# Fitting a minibinder to the sheet of a bacterial DUF1579 protein

A β-sheet that displays aromatic and aliphatic side chains among charged loops poses a mixed chemical problem: a partner has to match its shape while paying for every polar group it takes out of water. The site here, on a bacterial DUF1579 domain-containing protein, was of that kind, and the partner was a 64-residue minibinder. All structures and binding outcomes below are predictions from modelled interfaces, not measurements.

Target sequence: MMQSFKSACLLIGMGLIGCAGTASAQQAAPPVCGQDVAPYSDFDFVIGEWDFFAADGQQIGTQTYSRREAGCLVVEDWSTFDGGTGTGMTFVDPATGLWRQVWMSPRFHIDYSGGLDETGAMVLEGRLHSNADGSEMQVRGVWAPQEDGSVRQEFWVRPDDTSDWAPLFVGYTRRR

Starting binder: DDDDDDDFALQFAAEPAEGAEVYVDYDPDEDNSITIINITEENIIILTFSDKGIKLTVIFFDDD

Co-folded model of the target and the binder:
């Protein structure tokens, strides 16, 4: 019973051998991107549905992070009450071992990479690109889990490598 | 079209870094531009998004 191979579905018809099997289940090895294995588990703390607050405590929108593709992809849906939106895809690039996020909005998109720092915050750095013409600036995003279960998010900017980073915004999420 | 509710710029203005003063100038007649000026004790950020692209200037105050 064991296995032919569930994955089954691909070779199913062909290697049938034992046709009995339902795949319910099959005997695949655990997914490579399983949430219990670093680096793939390093961003688990953001998964869920969140209310998003400015530093002064005003709620300005919502943010949802969902796992897709058997844990290999984290999808972010971002929305503000004033109509701001964005969609992010965040994943581990196995060729570099780094986390990478591509985040899309109507006016710009971001592509940045990084990983956990020594405090357990996720720190990504890269570029924000204008959708209008491809002009760009350097950006850093920080997701820092807080002891109360909220997540602090920071966004930093700089014009180029010769400049220091300047902080543009900070916000906090709380689970819904 | 009328883009008075260009929302991503409000995001950057509504969530300023702690201690920042933020000013927003939205001009739909200038390439739908939105300019955010973010001023802290350490720096001024001038960030414009428009139909012609982005522009970022950062001016760091010289304390030493």
């Amino acid at each position: 019973m064991m296995q032919s191979f569930k994955s089954a579905c691909l070779l199913i018809g062909m290697g049938l051998i034992g046709c009995a099997g339902t795949a319910s289940a099959q005997q695949a090895a655990p997914p490579v991107c399983g949430q219990d294995v670093a680096p793939y588990s390093d961003f688990d703390f953001v998964i869920g549905e969140w209310d998003f607050f400015a530093a002064d405590g005003q709620q300005i929108g919502t943010q949802t992070y969902s796992r897709r593709e058997a844990g290999c992809l984290v999808v972010e849906d971002w929305s503000t009450f004033d109509g701001g939106t964005g969609t992010g895809m965040t994943f581990v690039d196995p060729a570099t071992g780094l986390w990478r996020q591509v985040w899309m909005s109507p006016r710009f998109h971001i592509d940045y990479s990084g990983g956990l720092d020594e405090t357990g915050a996720m720190v990504l750095e890269g570029r924000l690109h204008s959708n209008a013409d491809g002009s760009e600036m350097q950006v850093r995003g920080v997701w820092a889990p807080q002891e109360d279960g909220s997540v602090r998010q920071e966004f930093w900017v700089r014009p180029d490598d010769t400049s220091d980073w300047a902080p543009l915004f900070v916000g906090y999420t709380r689970r819904r | 079209d009328d883009d008075d509710d260009d929302d991503f710029a409000l995001q950057f203005a509504a969530e300023p870094a702690e201690g920042a003063e933020v000013y927003v100038d939205y001009d739909p007649d200038e390439d739908n531009s939105i300019t955010i000026i973010n001023i802290t004790e350490e720096n001024i950020i001038i960030l414009t998004f428009s139909d012609k692209g982005i522009k970022l200037t950062v001016i760091f105050f010289d304390d030493d």

In each round, a script mutated the running best, which at first was the starting binder.

## Round 1: Leu10 to Gly

Computationally, the binder carrying Leu10 to Gly bound comparably to the running best. In the binder's helix, Leu10 had rested against the target's Asp82, whereas glycine only grazed target Ile60. Some neighbouring contacts also disappeared, yet the leucine seemed to contribute little. The mutation was not kept.

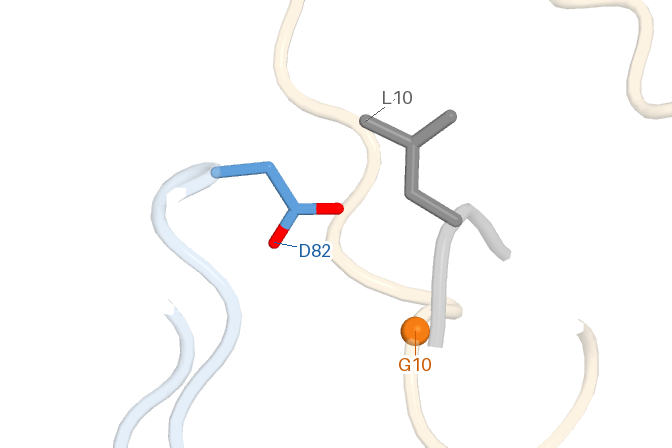
Leu10 to Gly beside target Asp82, with the old side chain in gray, the new residue in orange and the target in blue. Only one of the repeated predictions is pictured each time, with dashes for its possible hydrogen bonds; the description keeps to bonds found in a majority of the models.

## Round 2: Glu15 to Ala

The Glu15 to Ala variant's affinity was estimated to be far higher, and it became the running best. Just past the helix, the glutamate had lain against the target's Phe52, Ile60, Trp78 and Phe169. Alanine touched target Ala54 and Phe169 and preserved the main-chain hydrogen bond with Val170. The likely benefit was removing a carboxylate from hydrophobic surroundings that could not compensate for its lost water.

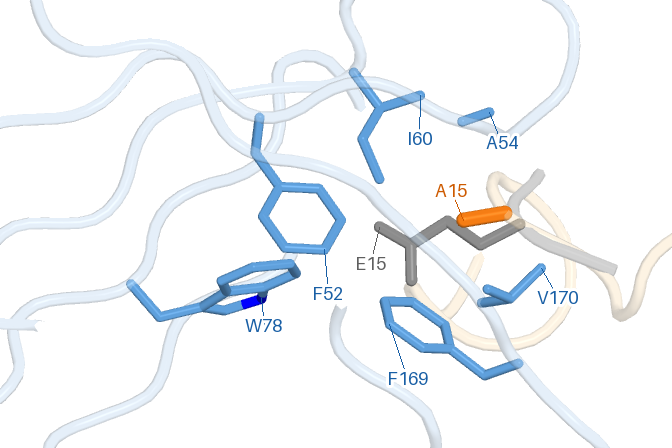
Glu15 to Ala among target Phe52, Ala54, Ile60, Trp78, Phe169 and Val170.

## Round 3: Ala9 to Lys

The complex bearing Ala9 to Lys was predicted to be far looser than with the running best. This helical alanine had made no persistent target contact, and the variant could not be placed reliably, so the contacts did not explain the loss.

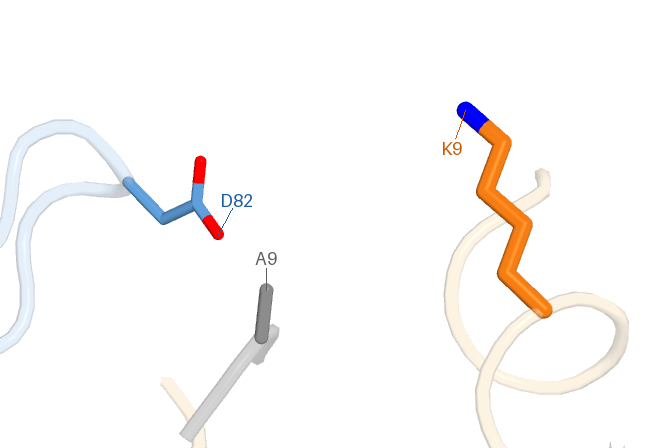
Ala9 to Lys near target Asp82, with the variant superposed on the earlier pose.

## Round 4: Ala14 to Ile, Pro16 to Phe, Ala17 to Leu, Glu18 to Ile

For these four mutations, the model expected binding to fall steeply. Binder residue 14 left the target's Ile60, while Phe16, like the proline, made only glancing contact. Leu17 lacked alanine's main-chain hydrogen bond with target Leu168, and Ile18 gave up a salt bridge to target Arg152 and a hydrogen bond to Tyr172. The added bulk may have pried this loop from the target's strand, though no single mutation could be blamed.

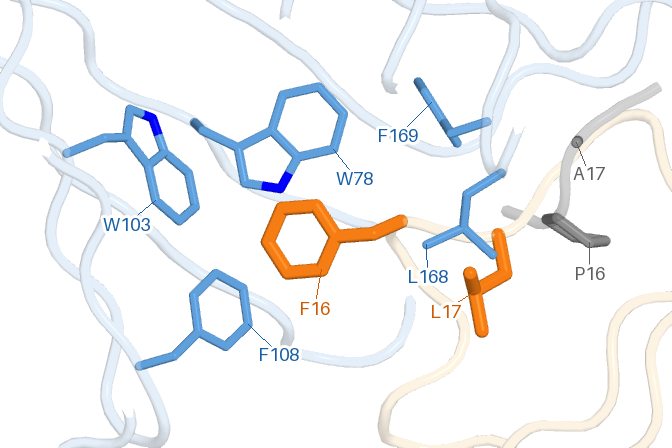
Ala17 to Leu and Pro16 to Phe with target Trp78, Leu168 and Phe169, the old binder superposed on the new pose.

## Round 5: Leu47 to Val

Next came Leu47 to Val, and predicted affinity was maintained. From the binder's third strand, either side chain reached the target's Met137, so the shorter one apparently sufficed. A salt bridge also appeared between binder Asp51 and target Arg107, but the running best stood.

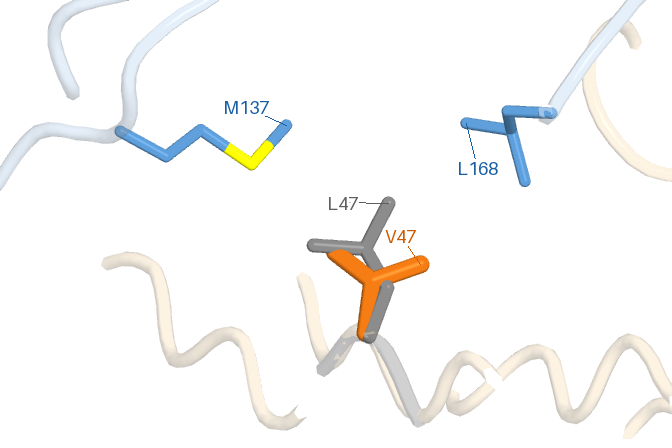
Leu47 to Val beside target Met137 and Leu168.

## Round 6: Phe12 to Tyr

With Phe12 to Tyr applied, modelled binding was about the same. Projecting from the helix, tyrosine still met the target's Phe108, Phe155, Leu168 and Phe169, although it no longer touched Leu128. This cluster seemed to tolerate a hydroxyl on the ring. Phenylalanine was retained.

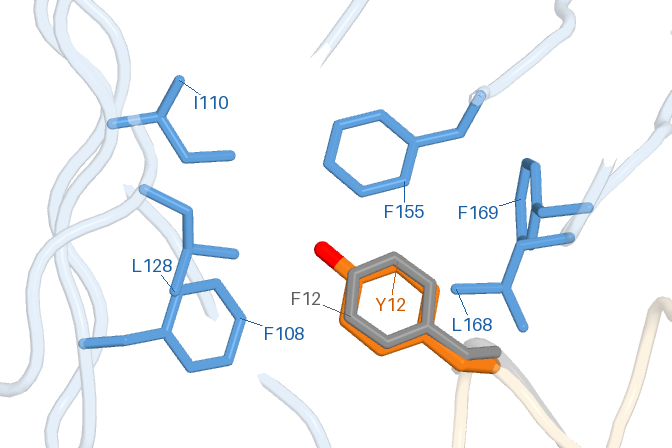
Phe12 to Tyr among target Phe108, Leu128, Phe155, Leu168 and Phe169.

## Round 7: Ala9 to Lys, Phe12 to Ile, Ala14 to Arg, Ser50 to Tyr

Computationally, this combination bound far less favorably than the running best and had no dependable placement. It removed the binder's Phe12 ring from the aromatic cluster, put a charge where Ala14 had met target Ile60, and enlarged a loop residue that had skimmed target Arg107. Since Lys9 alone had been very damaging, the others' share remained unknown.

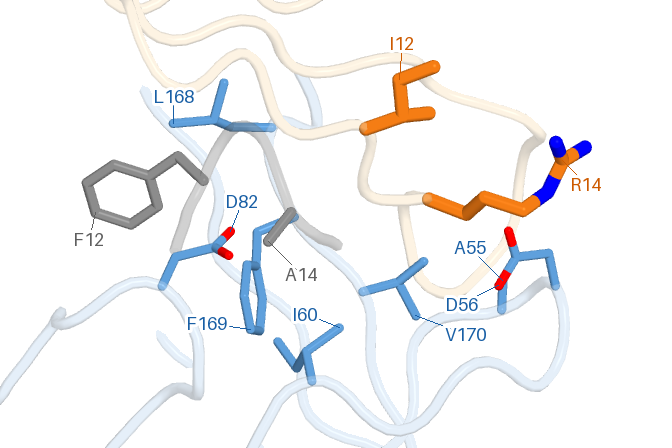
Phe12 to Ile and Ala14 to Arg near target Ile60, Leu168 and Phe169, with the variant superposed on the earlier pose.

## Round 8: Ala15 to Ser, Ala17 to Pro, Asn38 to Lys, Val58 to Ile

This variant's affinity was estimated to be lower than that of the running best. The binder's Ser15 added a hydrogen bond to target Val170, Lys38 kept one to target Leu168, and Ile58 widened its hydrophobic contact. Pro17, however, had no amide hydrogen to donate, and its main-chain pairing with target Leu168 vanished. That was a plausible cause, though not an isolated one.

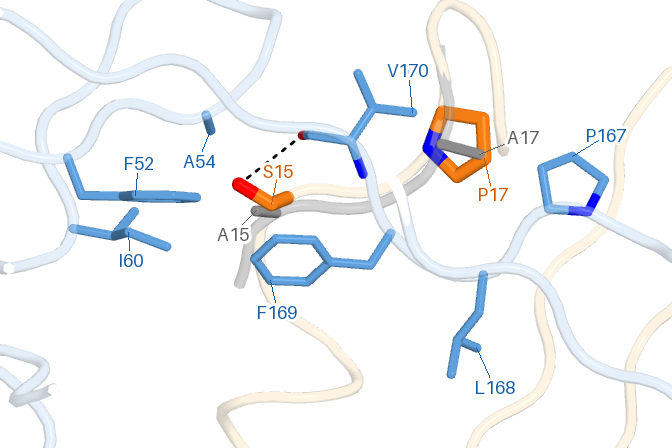
Ala15 to Ser and Ala17 to Pro beside target Ala54 and Pro167 through Val170.

## Round 9: Ala9 to His, Ala15 to Phe, Pro16 to Leu, Ala17 to Val

The complex bearing these mutations was predicted to be much looser. Binder residue 9 still had no lasting target contact. The main-chain bond to target Val170 shifted from binder residue 15 to 16, the one from residue 17 to target Leu168 disappeared, and binder Phe12 lost most of its partners. Larger side chains had apparently pushed the loop out of register.

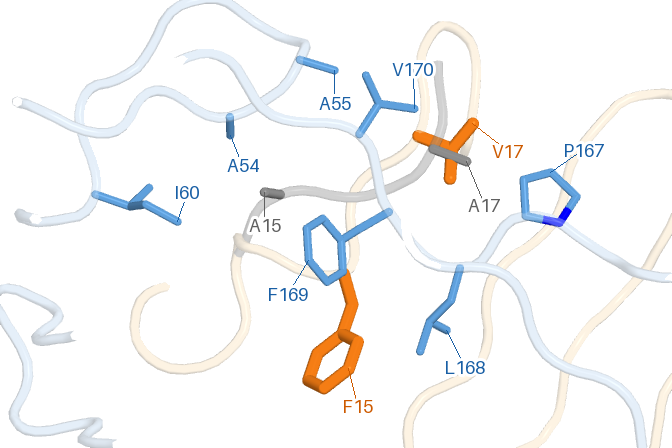
Ala17 to Val and Ala15 to Phe near target Ala54, Ile60 and Pro167 through Val170.

## Round 10: Ile54 to Tyr

For Ile54 to Tyr, the model expected binding to fall. In the binder's fourth strand, isoleucine had touched the target's Ser130 and hydrogen-bonded through its backbone to Ser135. Tyrosine reached further, to target Glu136 and Met137, and bonded to the latter's backbone. But the Ser135 bond was lost, as were binder backbone bonds to target Arg107, suggesting that the ring disturbed the sheet's seating.

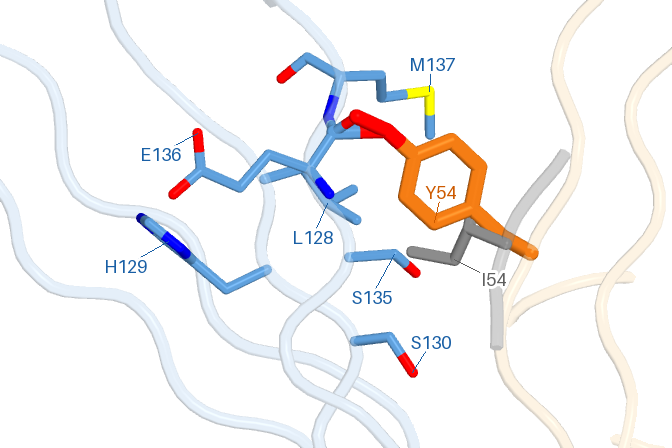
Ile54 to Tyr beside target Ser130, Ser135, Glu136 and Met137.

## Round 11: Asn43 to Met

Asn43 to Met followed, and predicted affinity held. Methionine in the third strand settled against the target's Ala166 and Pro167, which asparagine had only brushed. The extra hydrophobic contact brought no evident advantage and was not carried forward.

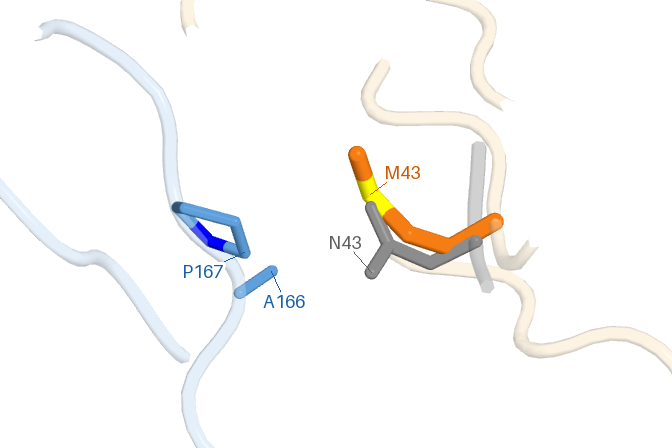
Asn43 to Met beside target Ala166 and Pro167.

## Round 12: Glu18 to Leu, Ile34 to Leu, Leu47 to Gln, Ile54 to Glu

With these applied, computed binding was greatly reduced, and the binder's position was uncertain. Its Ile34 had been peripheral, but Leu18 could not replace the salt bridge to target Arg152, and polar groups supplanted the hydrocarbon that had met target Met137 and Ser130. Any of these changes might have contributed.

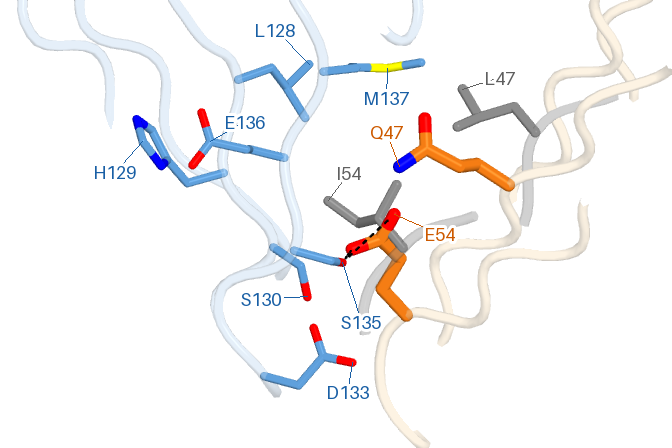
Ile54 to Glu and Leu47 to Gln with target Leu128, Ser130, Ser135 and Met137.

## Round 13: Phe12 to Leu, Glu18 to Asn, Asn38 to Ser, Lys55 to Thr

Computationally, this binder compared very unfavorably with the running best, and no trustworthy complex emerged. It lacked the ring that had met the target's aromatic cluster, the charge that had paired with Arg152 and the amide that had bonded to Leu168. Those losses may have compounded one another; binder Lys55 had made no regular target contact.

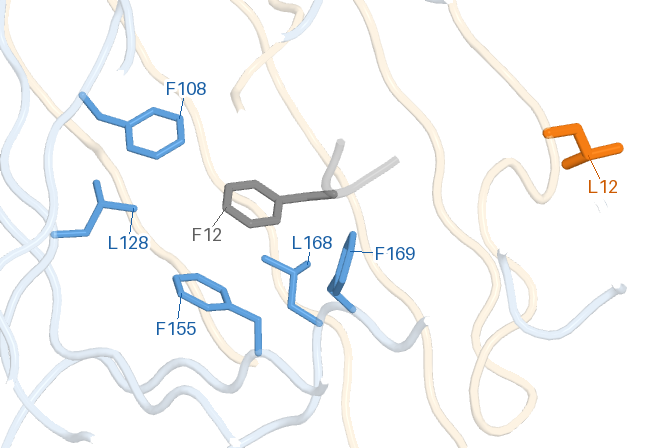
Phe12 to Leu among target Phe108, Phe155, Leu168 and Phe169, with the variant superposed on the earlier pose.

## Round 14: Phe8 to Ile, Gln11 to Met, Asn38 to Gln, Val58 to Ile

This variant's affinity was estimated to be higher, and it became the running best. In the helix, Phe8 had leaned only on the target's Arg107, whereas isoleucine also met Gly84, Thr85, Trp103, Ser105 and Phe108. Binder Met11 kept glutamine's contact with target Trp78 and added Phe169.

In the binder's sheet, Gln38 preserved the bond to the target's Leu168 backbone, and Ile58 extended from target Pro159 to Val157 and Ala166, as it had in the unfavorable round 8. Better hydrophobic fit along the helix was a reasonable explanation, but the gain belonged to the set.

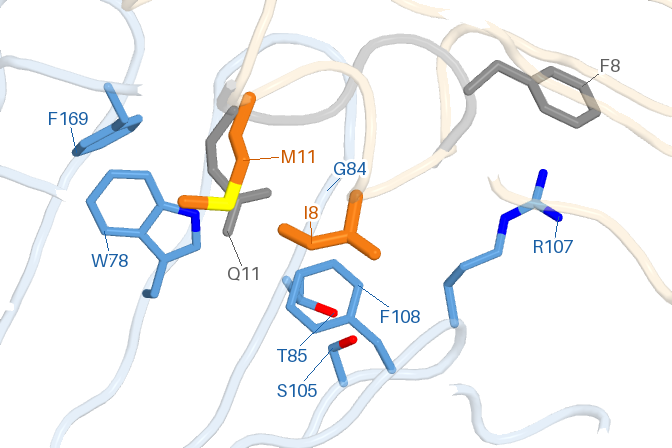
Phe8 to Ile and Gln11 to Met near target Trp78, Arg107, Phe108 and Phe169, the old binder superposed on the new pose.

## Round 15: Asp7 to Thr

The complex bearing Asp7 to Thr was predicted to be about as tight as with the running best. Just before the helix, a salt bridge to the target's Arg107 gave way to hydrogen bonds with the backbone of its Asp82 and Gly84. The exchange looked even, and aspartate stayed.

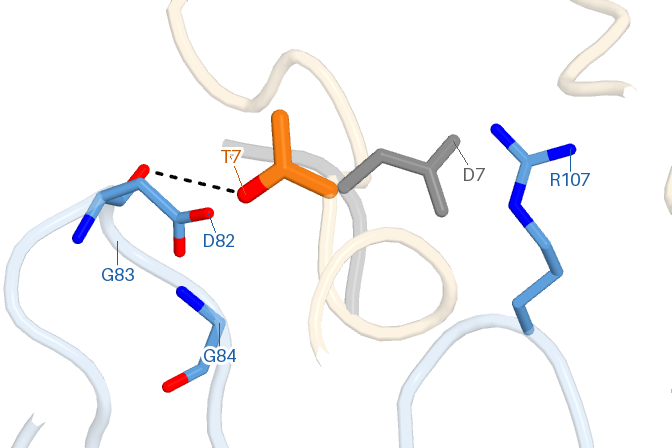
Asp7 to Thr near target Asp82, Gly83, Gly84 and Arg107.

## Round 16: Met11 to Leu, Glu18 to Asp, Ile54 to Phe, Phe60 to Tyr

For this set, the model expected binding to fall. The binder's Leu11 kept methionine's partners, and Asp18 held target Arg152 but lost Val170. Binder Tyr60 bonded to the target's Asp164 backbone while leaving Trp165 and Ala166. Binder Phe54, like tyrosine earlier, spread further but forfeited the backbone bond to target Ser135, again hinting that a ring fitted poorly there.

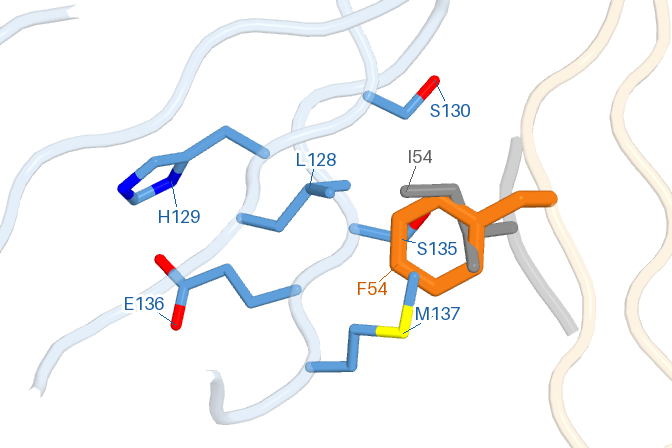
Ile54 to Phe beside target Leu128, Ser130, Ser135, Glu136 and Met137.

## Round 17: Ile34 to Asp

Then came Ile34 to Asp, and predicted affinity worsened. Isoleucine in the second strand had scarcely reached the target's Arg107, whereas aspartate formed a salt bridge with it. Meanwhile binder Asp7 lost its own bridge to that arginine, and Ile8 and Met11 lost target Trp103 and Phe169, respectively. One ion pair seemed to have displaced another at the expense of helix packing.

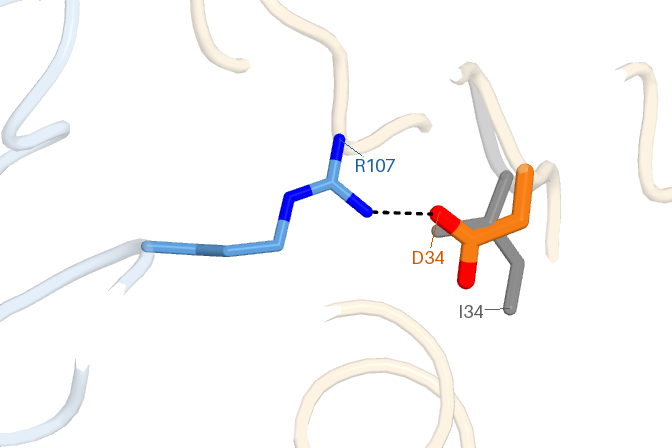
Ile34 to Asp beside target Arg107.

## Round 18: Ile8 to Val

With Ile8 to Val applied, modelled binding was maintained. Valine kept the target's Trp103, Ser105 and Phe108 while releasing Gly84, Thr85 and Arg107, suggesting that the latter contacts mattered little. Isoleucine remained in the running best.

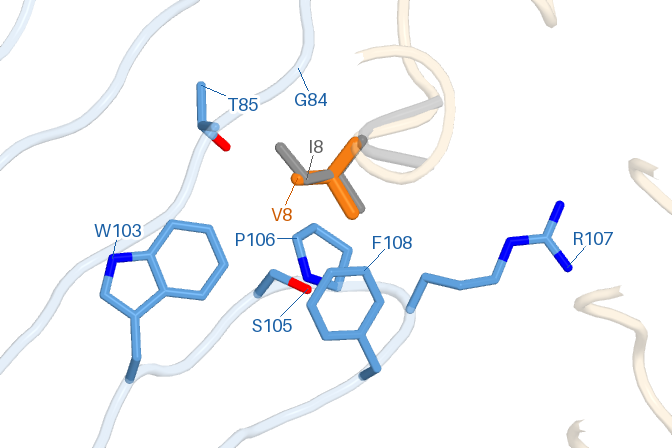
Ile8 to Val among target Gly84, Thr85, Trp103, Ser105, Arg107 and Phe108.

## Round 19: Phe12 to Leu, Pro28 to Asp, Ile45 to Thr, Phe60 to Tyr

Computationally, the binder carrying these mutations bound far less favorably than the running best. Its Leu12 fell short of the target's Phe108 and Phe155, and Thr45 only skimmed target Ala166 and Leu168, which isoleucine had covered. Binder Tyr60 behaved as in round 16, and residue 28 made no sustained contact in either form. Thinner hydrophobic packing at several points probably explained the drop.

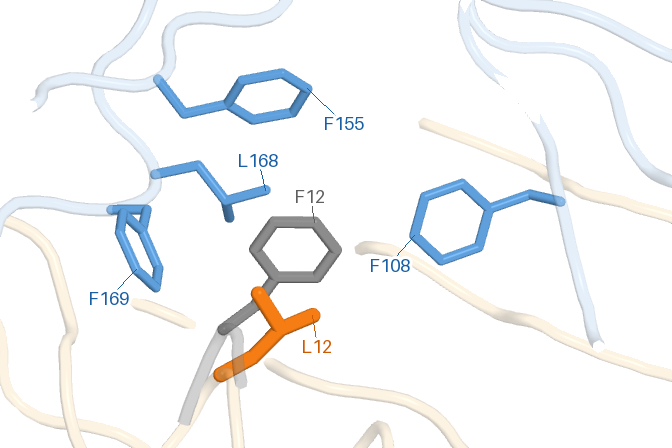
Phe12 to Leu with target Phe108, Phe155, Leu168 and Phe169.

## The final design and what this target wants

The best design overall came from round 14. It combined Glu15 to Ala with Phe8 to Ile, Gln11 to Met, Asn38 to Gln and Val58 to Ile, and was predicted to bind far better than the start, through a confidently modelled interface.

Final binder: DDDDDDDIALMFAAAPAEGAEVYVDYDPDEDNSITIIQITEENIIILTFSDKGIKLTIIFFDDD

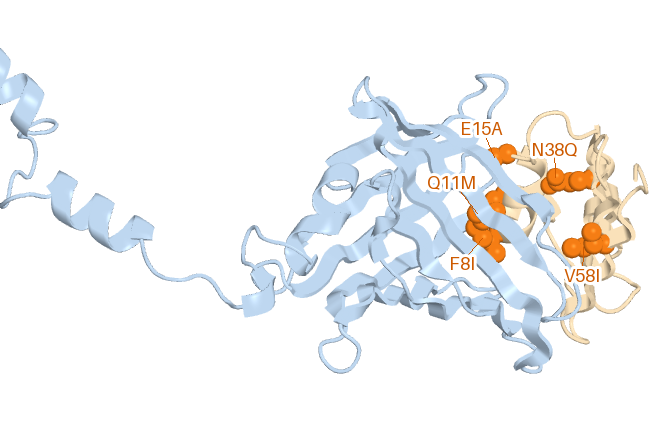
The final complex, with the target in pale blue, the binder in pale orange and side chains that differ from the start as orange spheres.

The predictions favored a hydrophobic helix face against the target's aromatic residues: isoleucine or valine at binder position 8, methionine at 11 as part of a set, and phenylalanine or tyrosine at 12. In the following loop, they favored alanines at 15 and 17, pairing through the backbone with target Val170 and Leu168, and glutamate at 18 beside target Arg152. On the binder's sheet, the preferred design had aliphatic residues at 45, 47, 54, 58 and the untested 56, phenylalanine at 60, and a hydrogen-bond donor at 38.

The predictions disfavored glutamate at binder position 15, lysine at 9, aspartate at 34 and tyrosine at 54, along with combinations that crowded the loop or removed the ring at 12. Extra contacts were no guarantee of tighter predicted binding, particularly when existing backbone hydrogen bonds were lost along the way.